# Side-chain swaps in a minibinder against phosphoribosyl-dephospho-CoA transferase

Target, phosphoribosyl-dephospho-CoA transferase from Nitrobacteraceae: MSDPLIPLPLRPHDLLWIDEPRTLISDSSTPAWVFAALDAAPVVVVRRGRAAAGLIPVGIRGAARCERFAGAISVGSVTKRINPSDLLIARHEPSAARFAAIPALRGFSAVEAAWSELRLPWGPVGSVGFELATGIPAATVSSDLDLVIYAVSPLSERDGGALLQSVDAVDGVADIQVETPQGCFSLREYCDGRSLRRRLKTCDGSRLVRDPWSITEGDLQ

Starting minibinder, 89 residues: MFESLDRKLARIARKLSRLTVESSREEFEEVKRLLEEAMAEAKEVMREVEASGASEPFLELAALWYQFLVFKAARFAALFRAREHHHHQ

Structure prediction before any mutation:
């Protein structure tokens, strides 16, 4: 749980442990595999989006790639929270066998070494983040390594480019998202330089913006 | 042989998973010793594998175990530095 004296908003990609999986709320009937997944690991992922007061929009992943389910849970059912950046401080270390078998787990170790001087909070998301947070194997030989960087203040294209270059040789790094107070964007798209406007994912959908840290009325289209 | 190193690798992964800035000096020294022993053993295995003309999959596995230890030593060093700063508070 976050510090109870200063409640912090939950962020997309946060992993939440829940005590009553059967109270999961959805617009449609919940498939049996969802409850089976929660019985095996009562952990959900915070999604970007809106939900009714007292509810958190969440996703549940199954064993198969196509097994993704969107729902909501009560704030009151949350017993533990891990943000991706917490995994740099404490995590379940993969076994040597997992490390040898799974390129994305090796890739995470390589990125951690390359970004050792990065002062912005960052961490793994997706199957790698789930595995490091829970100790339950989730990454496969075909899994991508997906990462998030939290940037409250502007990250320049030059600094972003240096971060990309430092991990250019790391196999499997597919998605590096940068979270701003306004939404999130792809670091690769930001540093590509082909357009003055970039796609920013917000709670109200995707937008093309000039500055991901400062949305103007012209960007609201 | 490979079985002795495999057991050390498993112990290292488990102990690193439990190591925090609040862990005792003795816990840190134990992990340091395991890493030093495993690294020495891994270097000897690599040397013997290269000298033997072993098949490509065997060479690749040995290299991956060595790489694992290199990264775990770096992780250990980062935790140790974090402990030193925590202790000064």

The site comprises a target loop, A90 to S95, and neighbouring helices. The target offers charges at R91, E93 and E112, backbone groups for hydrogen bonding, and nonpolar surface at A96, F99, A100 and A110.

All structures and effects described here come from computational prediction, not measurement. Each round alters the reference, the best design so far. Residues belong to the binder unless labelled as the target's.

## Round 1

Problem: What do R75K and L79F do to the starting design?

Solution: Predicted affinity falls sharply. On helix 3, R75 hydrogen-bonds to the backbone of target L88 and I89 and forms salt bridges with target E93 and E112, while L79 only grazes target I89. The variant cannot be placed reliably. Lysine keeps the charge but may not reproduce arginine's branching hydrogen bonds.

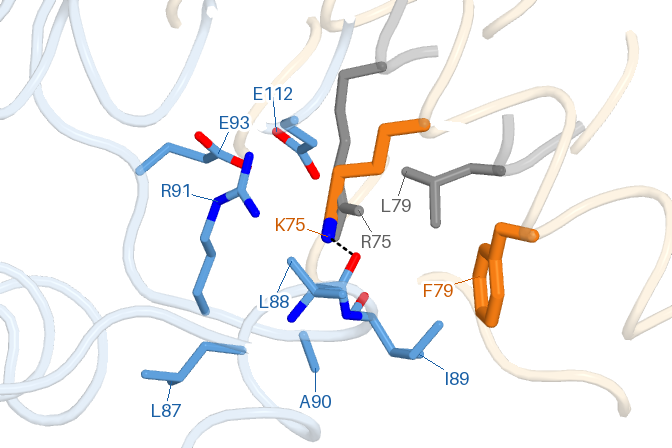
R75K and L79F near target I89, E93 and E112, with old side chains gray, new ones orange and target residues blue. Throughout, dashed lines are the polar contacts of just the one model drawn; a bond that most other predictions lack is treated as absent in the text.

## Round 2

Problem: How does L64Y with F68L fare?

Solution: It is a far poorer predicted binder, with no dependable pose. In the reference, L64 rests against target A100 and R106, and F68 against target A96 and F99. Enlarging one side chain and shrinking the other may spoil helix 3's fit.

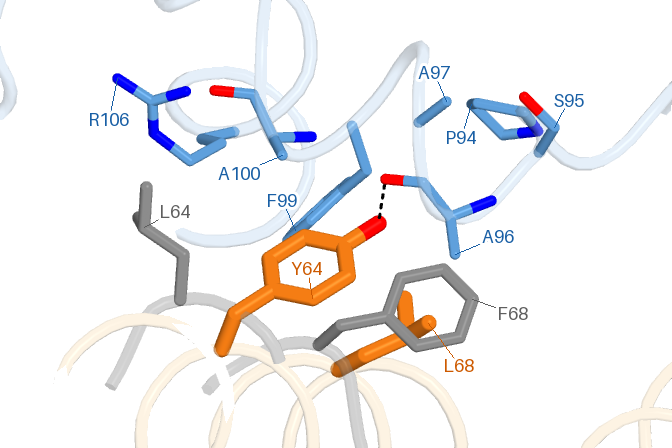
L64Y and F68L near target A96, F99, A100 and R106.

## Round 3

Problem: What follows from L9P and K72L?

Solution: The modelled interface deteriorates. L9's packing against target A96 and K72's salt bridge to target E93 disappear, and the binder sits differently. Proline probably disturbs helix 1, and leucine cannot pair with a carboxylate.

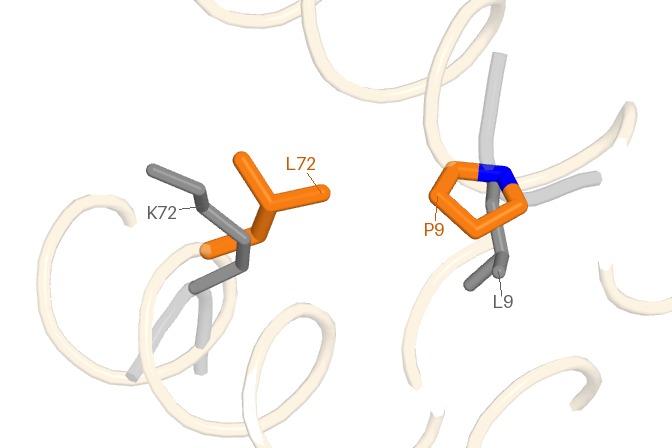
K72L and L9P, with the old binder laid onto the new pose.

## Round 4

Problem: What is the effect of F68Y with A77K?

Solution: Predicted affinity rises, and both swaps enter the reference. Y68 keeps the ring's contacts with target A96 and F99, adds target S95, and hydrogen-bonds to the backbone of target P94. Position 77 makes no lasting target contact either way, so the new hydroxyl is the likelier, though unproven, cause.

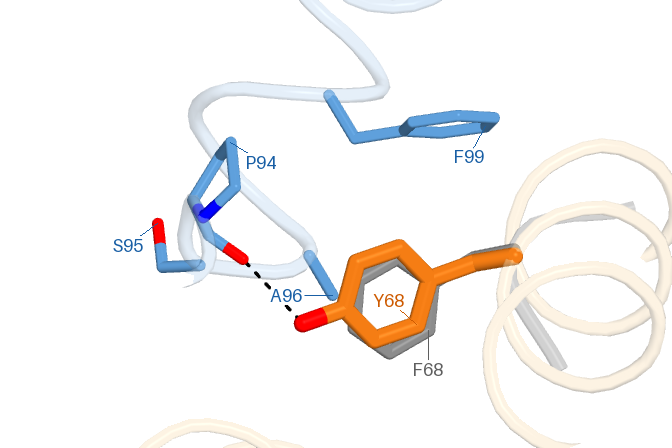
F68Y beside target P94, S95, A96 and F99.

## Round 5

Problem: How do Y68S and K72R compare with this reference?

Solution: They are predicted to impair binding. The binder shifts, with S68 touching target P121 and R72 bonding to the backbone of target L118. The ring's packing and the salt bridge from position 72 to target E93 are lost, and the replacements apparently do not compensate.

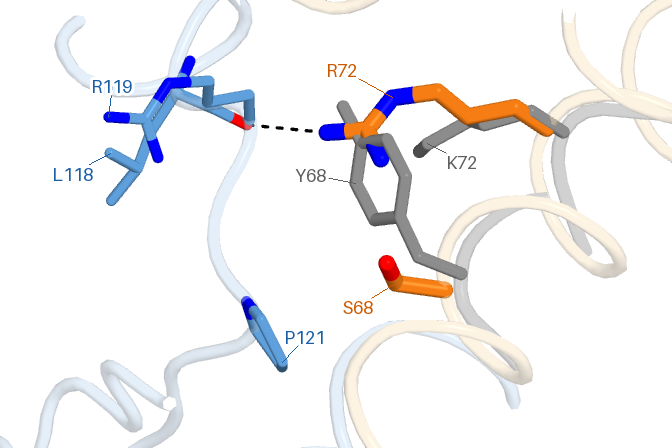
Y68S and K72R near target L118 and P121, with the old binder laid onto the new pose.

## Round 6

Problem: What happens with Y68W and R83F?

Solution: The modelled interface improves, and both swaps are kept. Like tyrosine, W68 bonds to the backbone of target P94 and lies against target S95, A96 and F99. Its larger ring may cover them more fully. Position 83 has no steady target contact, though an indirect contribution remains possible.

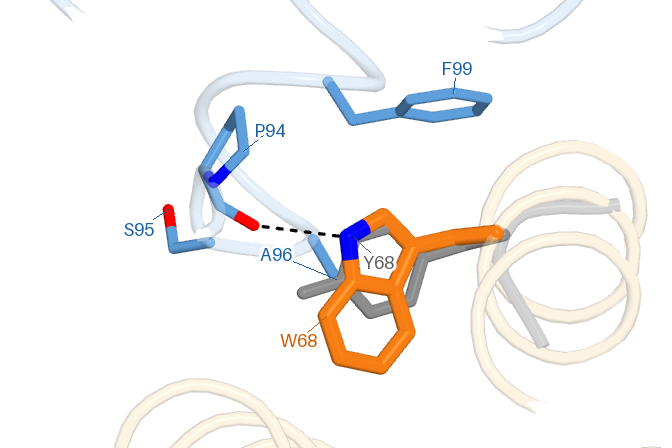
Y68W beside target P94, S95, A96 and F99.

## Round 7

Problem: Where do L9S and R75L leave predicted affinity?

Solution: It falls steeply, and no trustworthy pose emerges. Leucine cannot supply R75's hydrogen bonds to target L88 and I89 or its salt bridge to target E93. Serine also offers less nonpolar surface to target A96, so both losses may count.

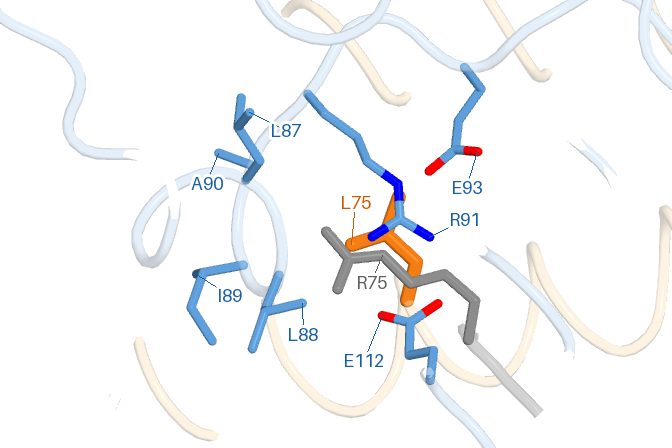
R75L near target L88, I89, R91 and E93.

## Round 8

Problem: How does the design respond to L16Y and L64Q?

Solution: It becomes a much poorer predicted binder, and its placement is uncertain. In the reference, L16 on helix 1 leans on target E93, and L64 on target A100. Tyrosine may crowd the loop, while glutamine's amide seems ill suited to alanine's methyl group.

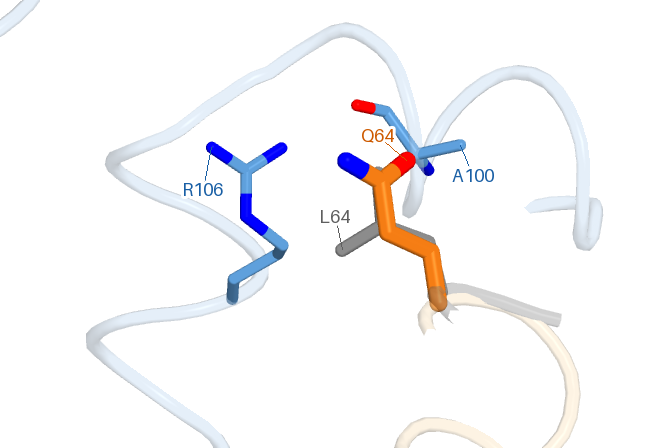
L64Q near target A100 and R106.

## Round 9

Problem: What do L64F and F71K bring?

Solution: The modelled interface deteriorates badly, leaving no convincing pose. F71 on helix 3 normally nestles against target F99, S109 and A110, where lysine would put a charge on largely nonpolar surface. Phenylalanine at 64 may also fit poorly beside target A100.

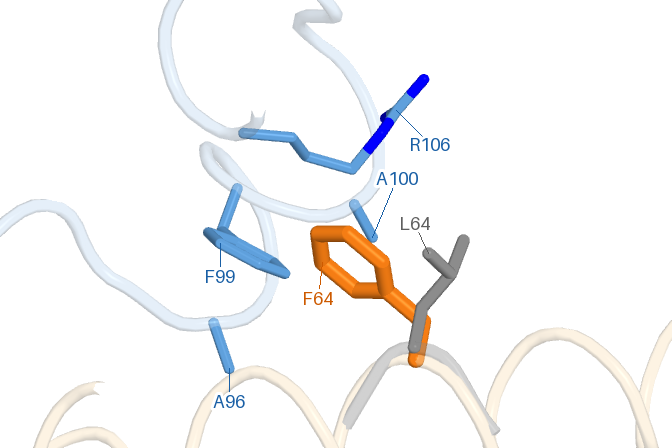
L64F near target F99, A100 and R106, with the variant laid onto the reference pose.

## Round 10

Problem: What results from A13S with L64Q?

Solution: Predicted affinity falls a long way. A13 only brushes target E93 and P94, whereas S13 bonds to the backbone of target E93. Q64 keeps target A100 and adds target R106, and F71, R75 and L79 gain packing. These contacts do not explain the fall, though partly burying polar groups may be costly.

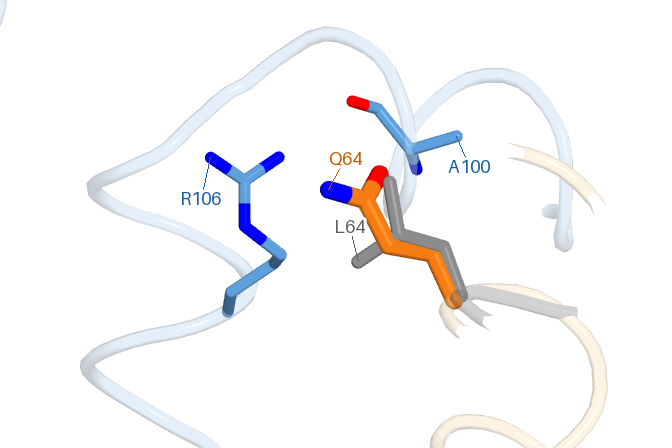
L64Q beside target A100 and R106.

## Round 11

Problem: How do V49I and R75F perform?

Solution: They are predicted to impair binding severely, and the pose is unresolved. V49 on helix 2 has no persistent target contact. Suspicion therefore falls on F75, whose ring cannot replace arginine's charge or hydrogen bonds.

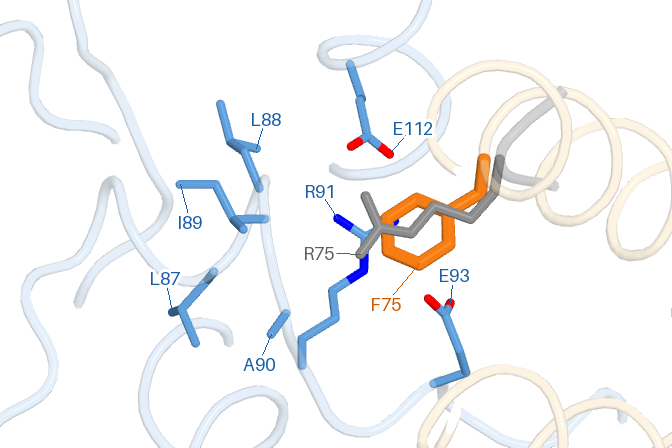
R75F near target L88, I89 and E93, with the variant laid onto the reference pose.

## Round 12

Problem: What comes of A13R and L16D?

Solution: The variant is a far poorer predicted binder and cannot be positioned with confidence. Both original side chains lie by target E93. Aspartate could repel that glutamate, and arginine, despite its complementary charge, may be too large for alanine's place.

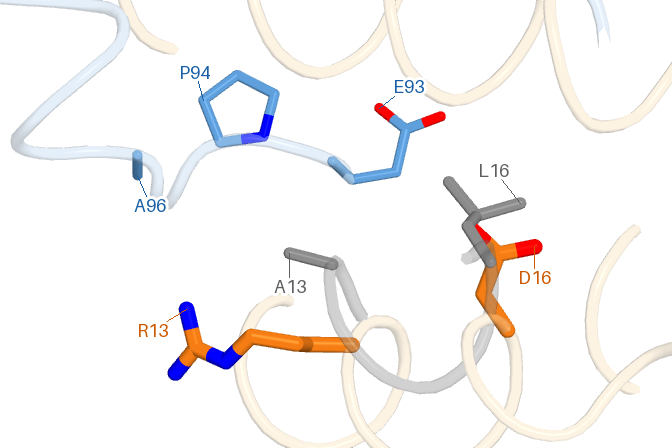
A13R and L16D near target E93, P94 and A96.

## Round 13

Problem: What is the outcome of L16I with W68Y?

Solution: Predicted affinity falls. I16 still touches target E93, Y68 retains tryptophan's partners, and K72 is no longer close to the like charge of target R91, so the contacts give no clear reason. Together with round 6, the result suggests a preference for tryptophan, although neither round isolates it.

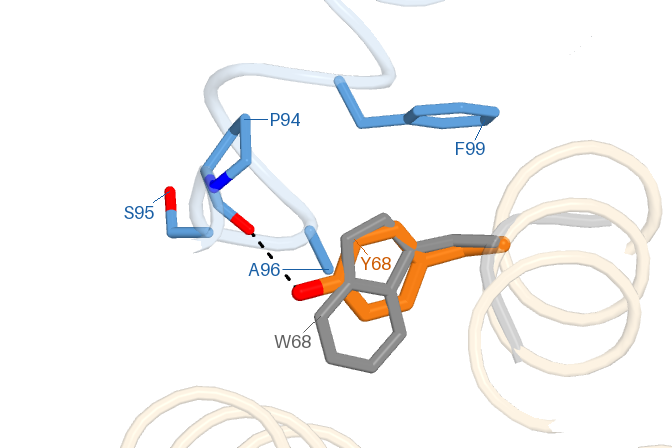
W68Y beside target P94, S95, A96 and F99.

## Round 14

Problem: How do L16F and L64I affect the modelled interface?

Solution: It deteriorates greatly. F16 stays against target E93, I64 reaches target F99 as well as A100, and F71 and K72 gain packing. The contacts leave this unexplained, but leucine's shape may matter at one or both positions.

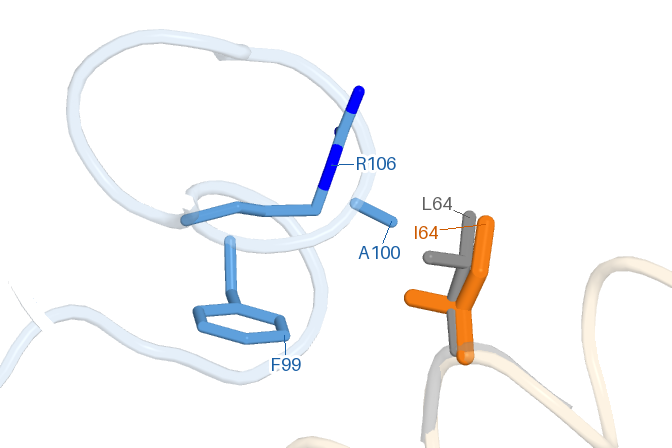
L64I beside target F99, A100 and R106.

## Round 15

Problem: What changes with Q67Y and L79F?

Solution: The pair is predicted to impair binding strongly. Y67 meets target F99 as glutamine does, and F79, like leucine, only skims target I89. F71 picks up target A113 and K72 packs against target E93, so no lost contact accounts for the result.

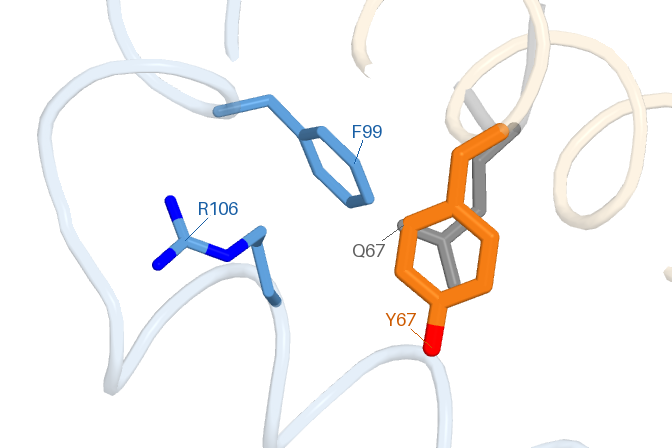
Q67Y beside target F99 and R106.

## Round 16

Problem: How does R11E with W65Y fare?

Solution: It is a better predicted binder and becomes the reference. Y65 rests on target A96 just as tryptophan does, and position 11 makes no stable target contact in either form. The smaller ring or the altered surface charge could help, but the contacts cannot decide between them.

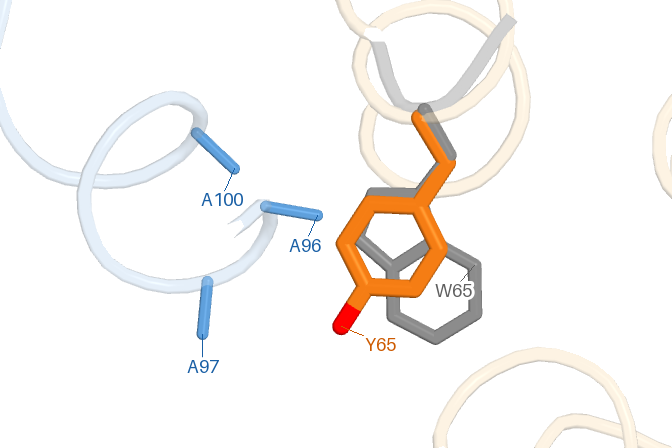
W65Y beside target A96, A97 and A100.

## Round 17

Problem: What follows from F71Y and R75P?

Solution: Predicted affinity falls heavily, with no reliable pose. Proline removes arginine's polar links to target L88, I89, E93 and E112 and probably distorts helix 3. Any effect of the added hydroxyl near target F99 and S109 cannot be separated out.

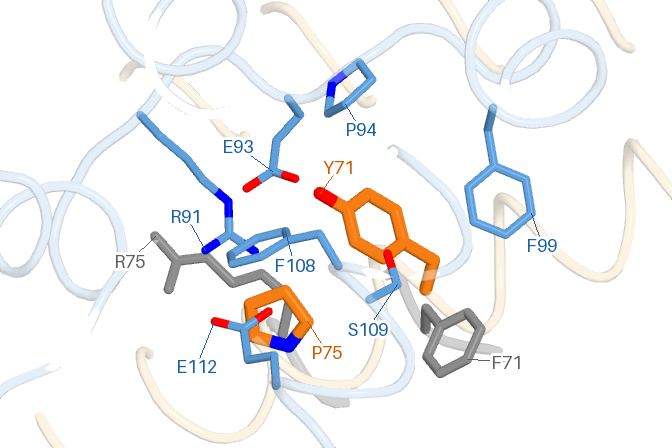
F71Y and R75P near target E93, F99, S109 and E112, with the variant laid onto the reference pose.

## Round 18

Problem: What is the effect of L9D and Y65F?

Solution: The modelled interface deteriorates sharply, and the binder's position becomes uncertain. L9 and Y65 both touch target A96 in the reference. Phenylalanine preserves the ring, so a carboxylate beside this nonpolar spot is the likelier cause.

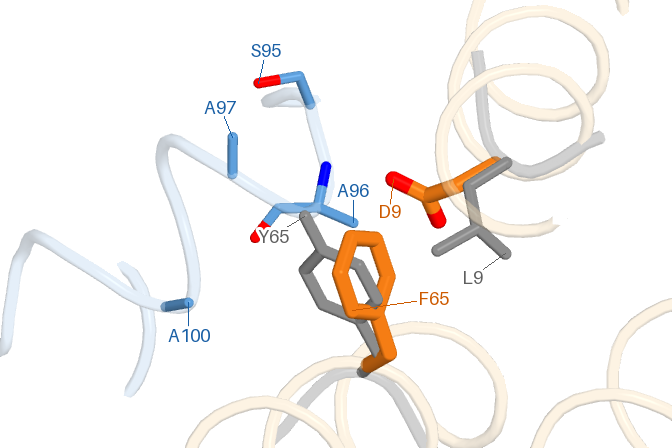
Y65F and L9D near target S95, A96 and A100, with the variant laid onto the reference pose.

## The resulting design and what the target wants

The best design overall comes from round 16: MFESLDRKLAEIARKLSRLTVESSREEFEEVKRLLEEAMAEAKEVMREVEASGASEPFLELAALYYQWLVFKAARFKALFRAFEHHHHQ

It carries R11E, W65Y, F68W, A77K and R83F. It is a far better predicted binder than the start, and its interface is modelled with confidence.

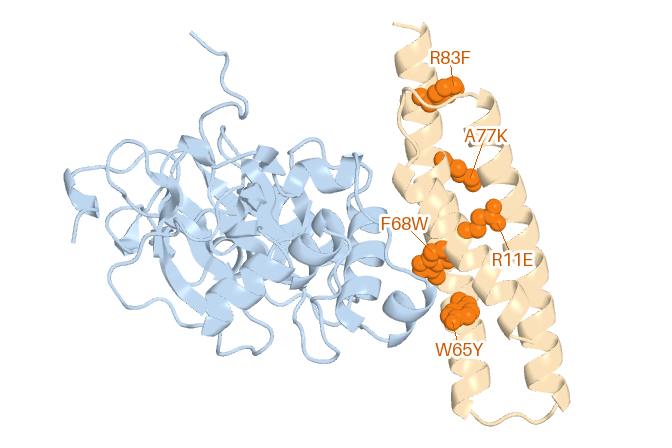
The final complex, with the target pale blue, the binder pale orange and side chains that differ from the start as orange spheres.

The predictions favor an interface carried mainly by helix 3, though paired swaps make each preference an inference. At its polar end, they favor arginine at 75, bonding to the backbone of target L88 and I89 and pairing with target E93 and E112, with K72 also meeting target E93.

Around target A96 and F99, they favor an aromatic ring at 68 that can donate a hydrogen bond to target P94, with tryptophan ahead of tyrosine. F71, Q67, Y65 and L64 extend the packing, while helix 1 supplies L9 against target A96 and S17 bonded to the backbone of target E93.

They disfavor replacing R75, putting proline in the contacting helices, and placing polar or charged groups at 9, 64 or 71. Even hydrophobic replacements for leucine at 16 and 64, or added rings at 67 and 79, appear only in poorer predicted binders, so fit seems to matter more than extra contact.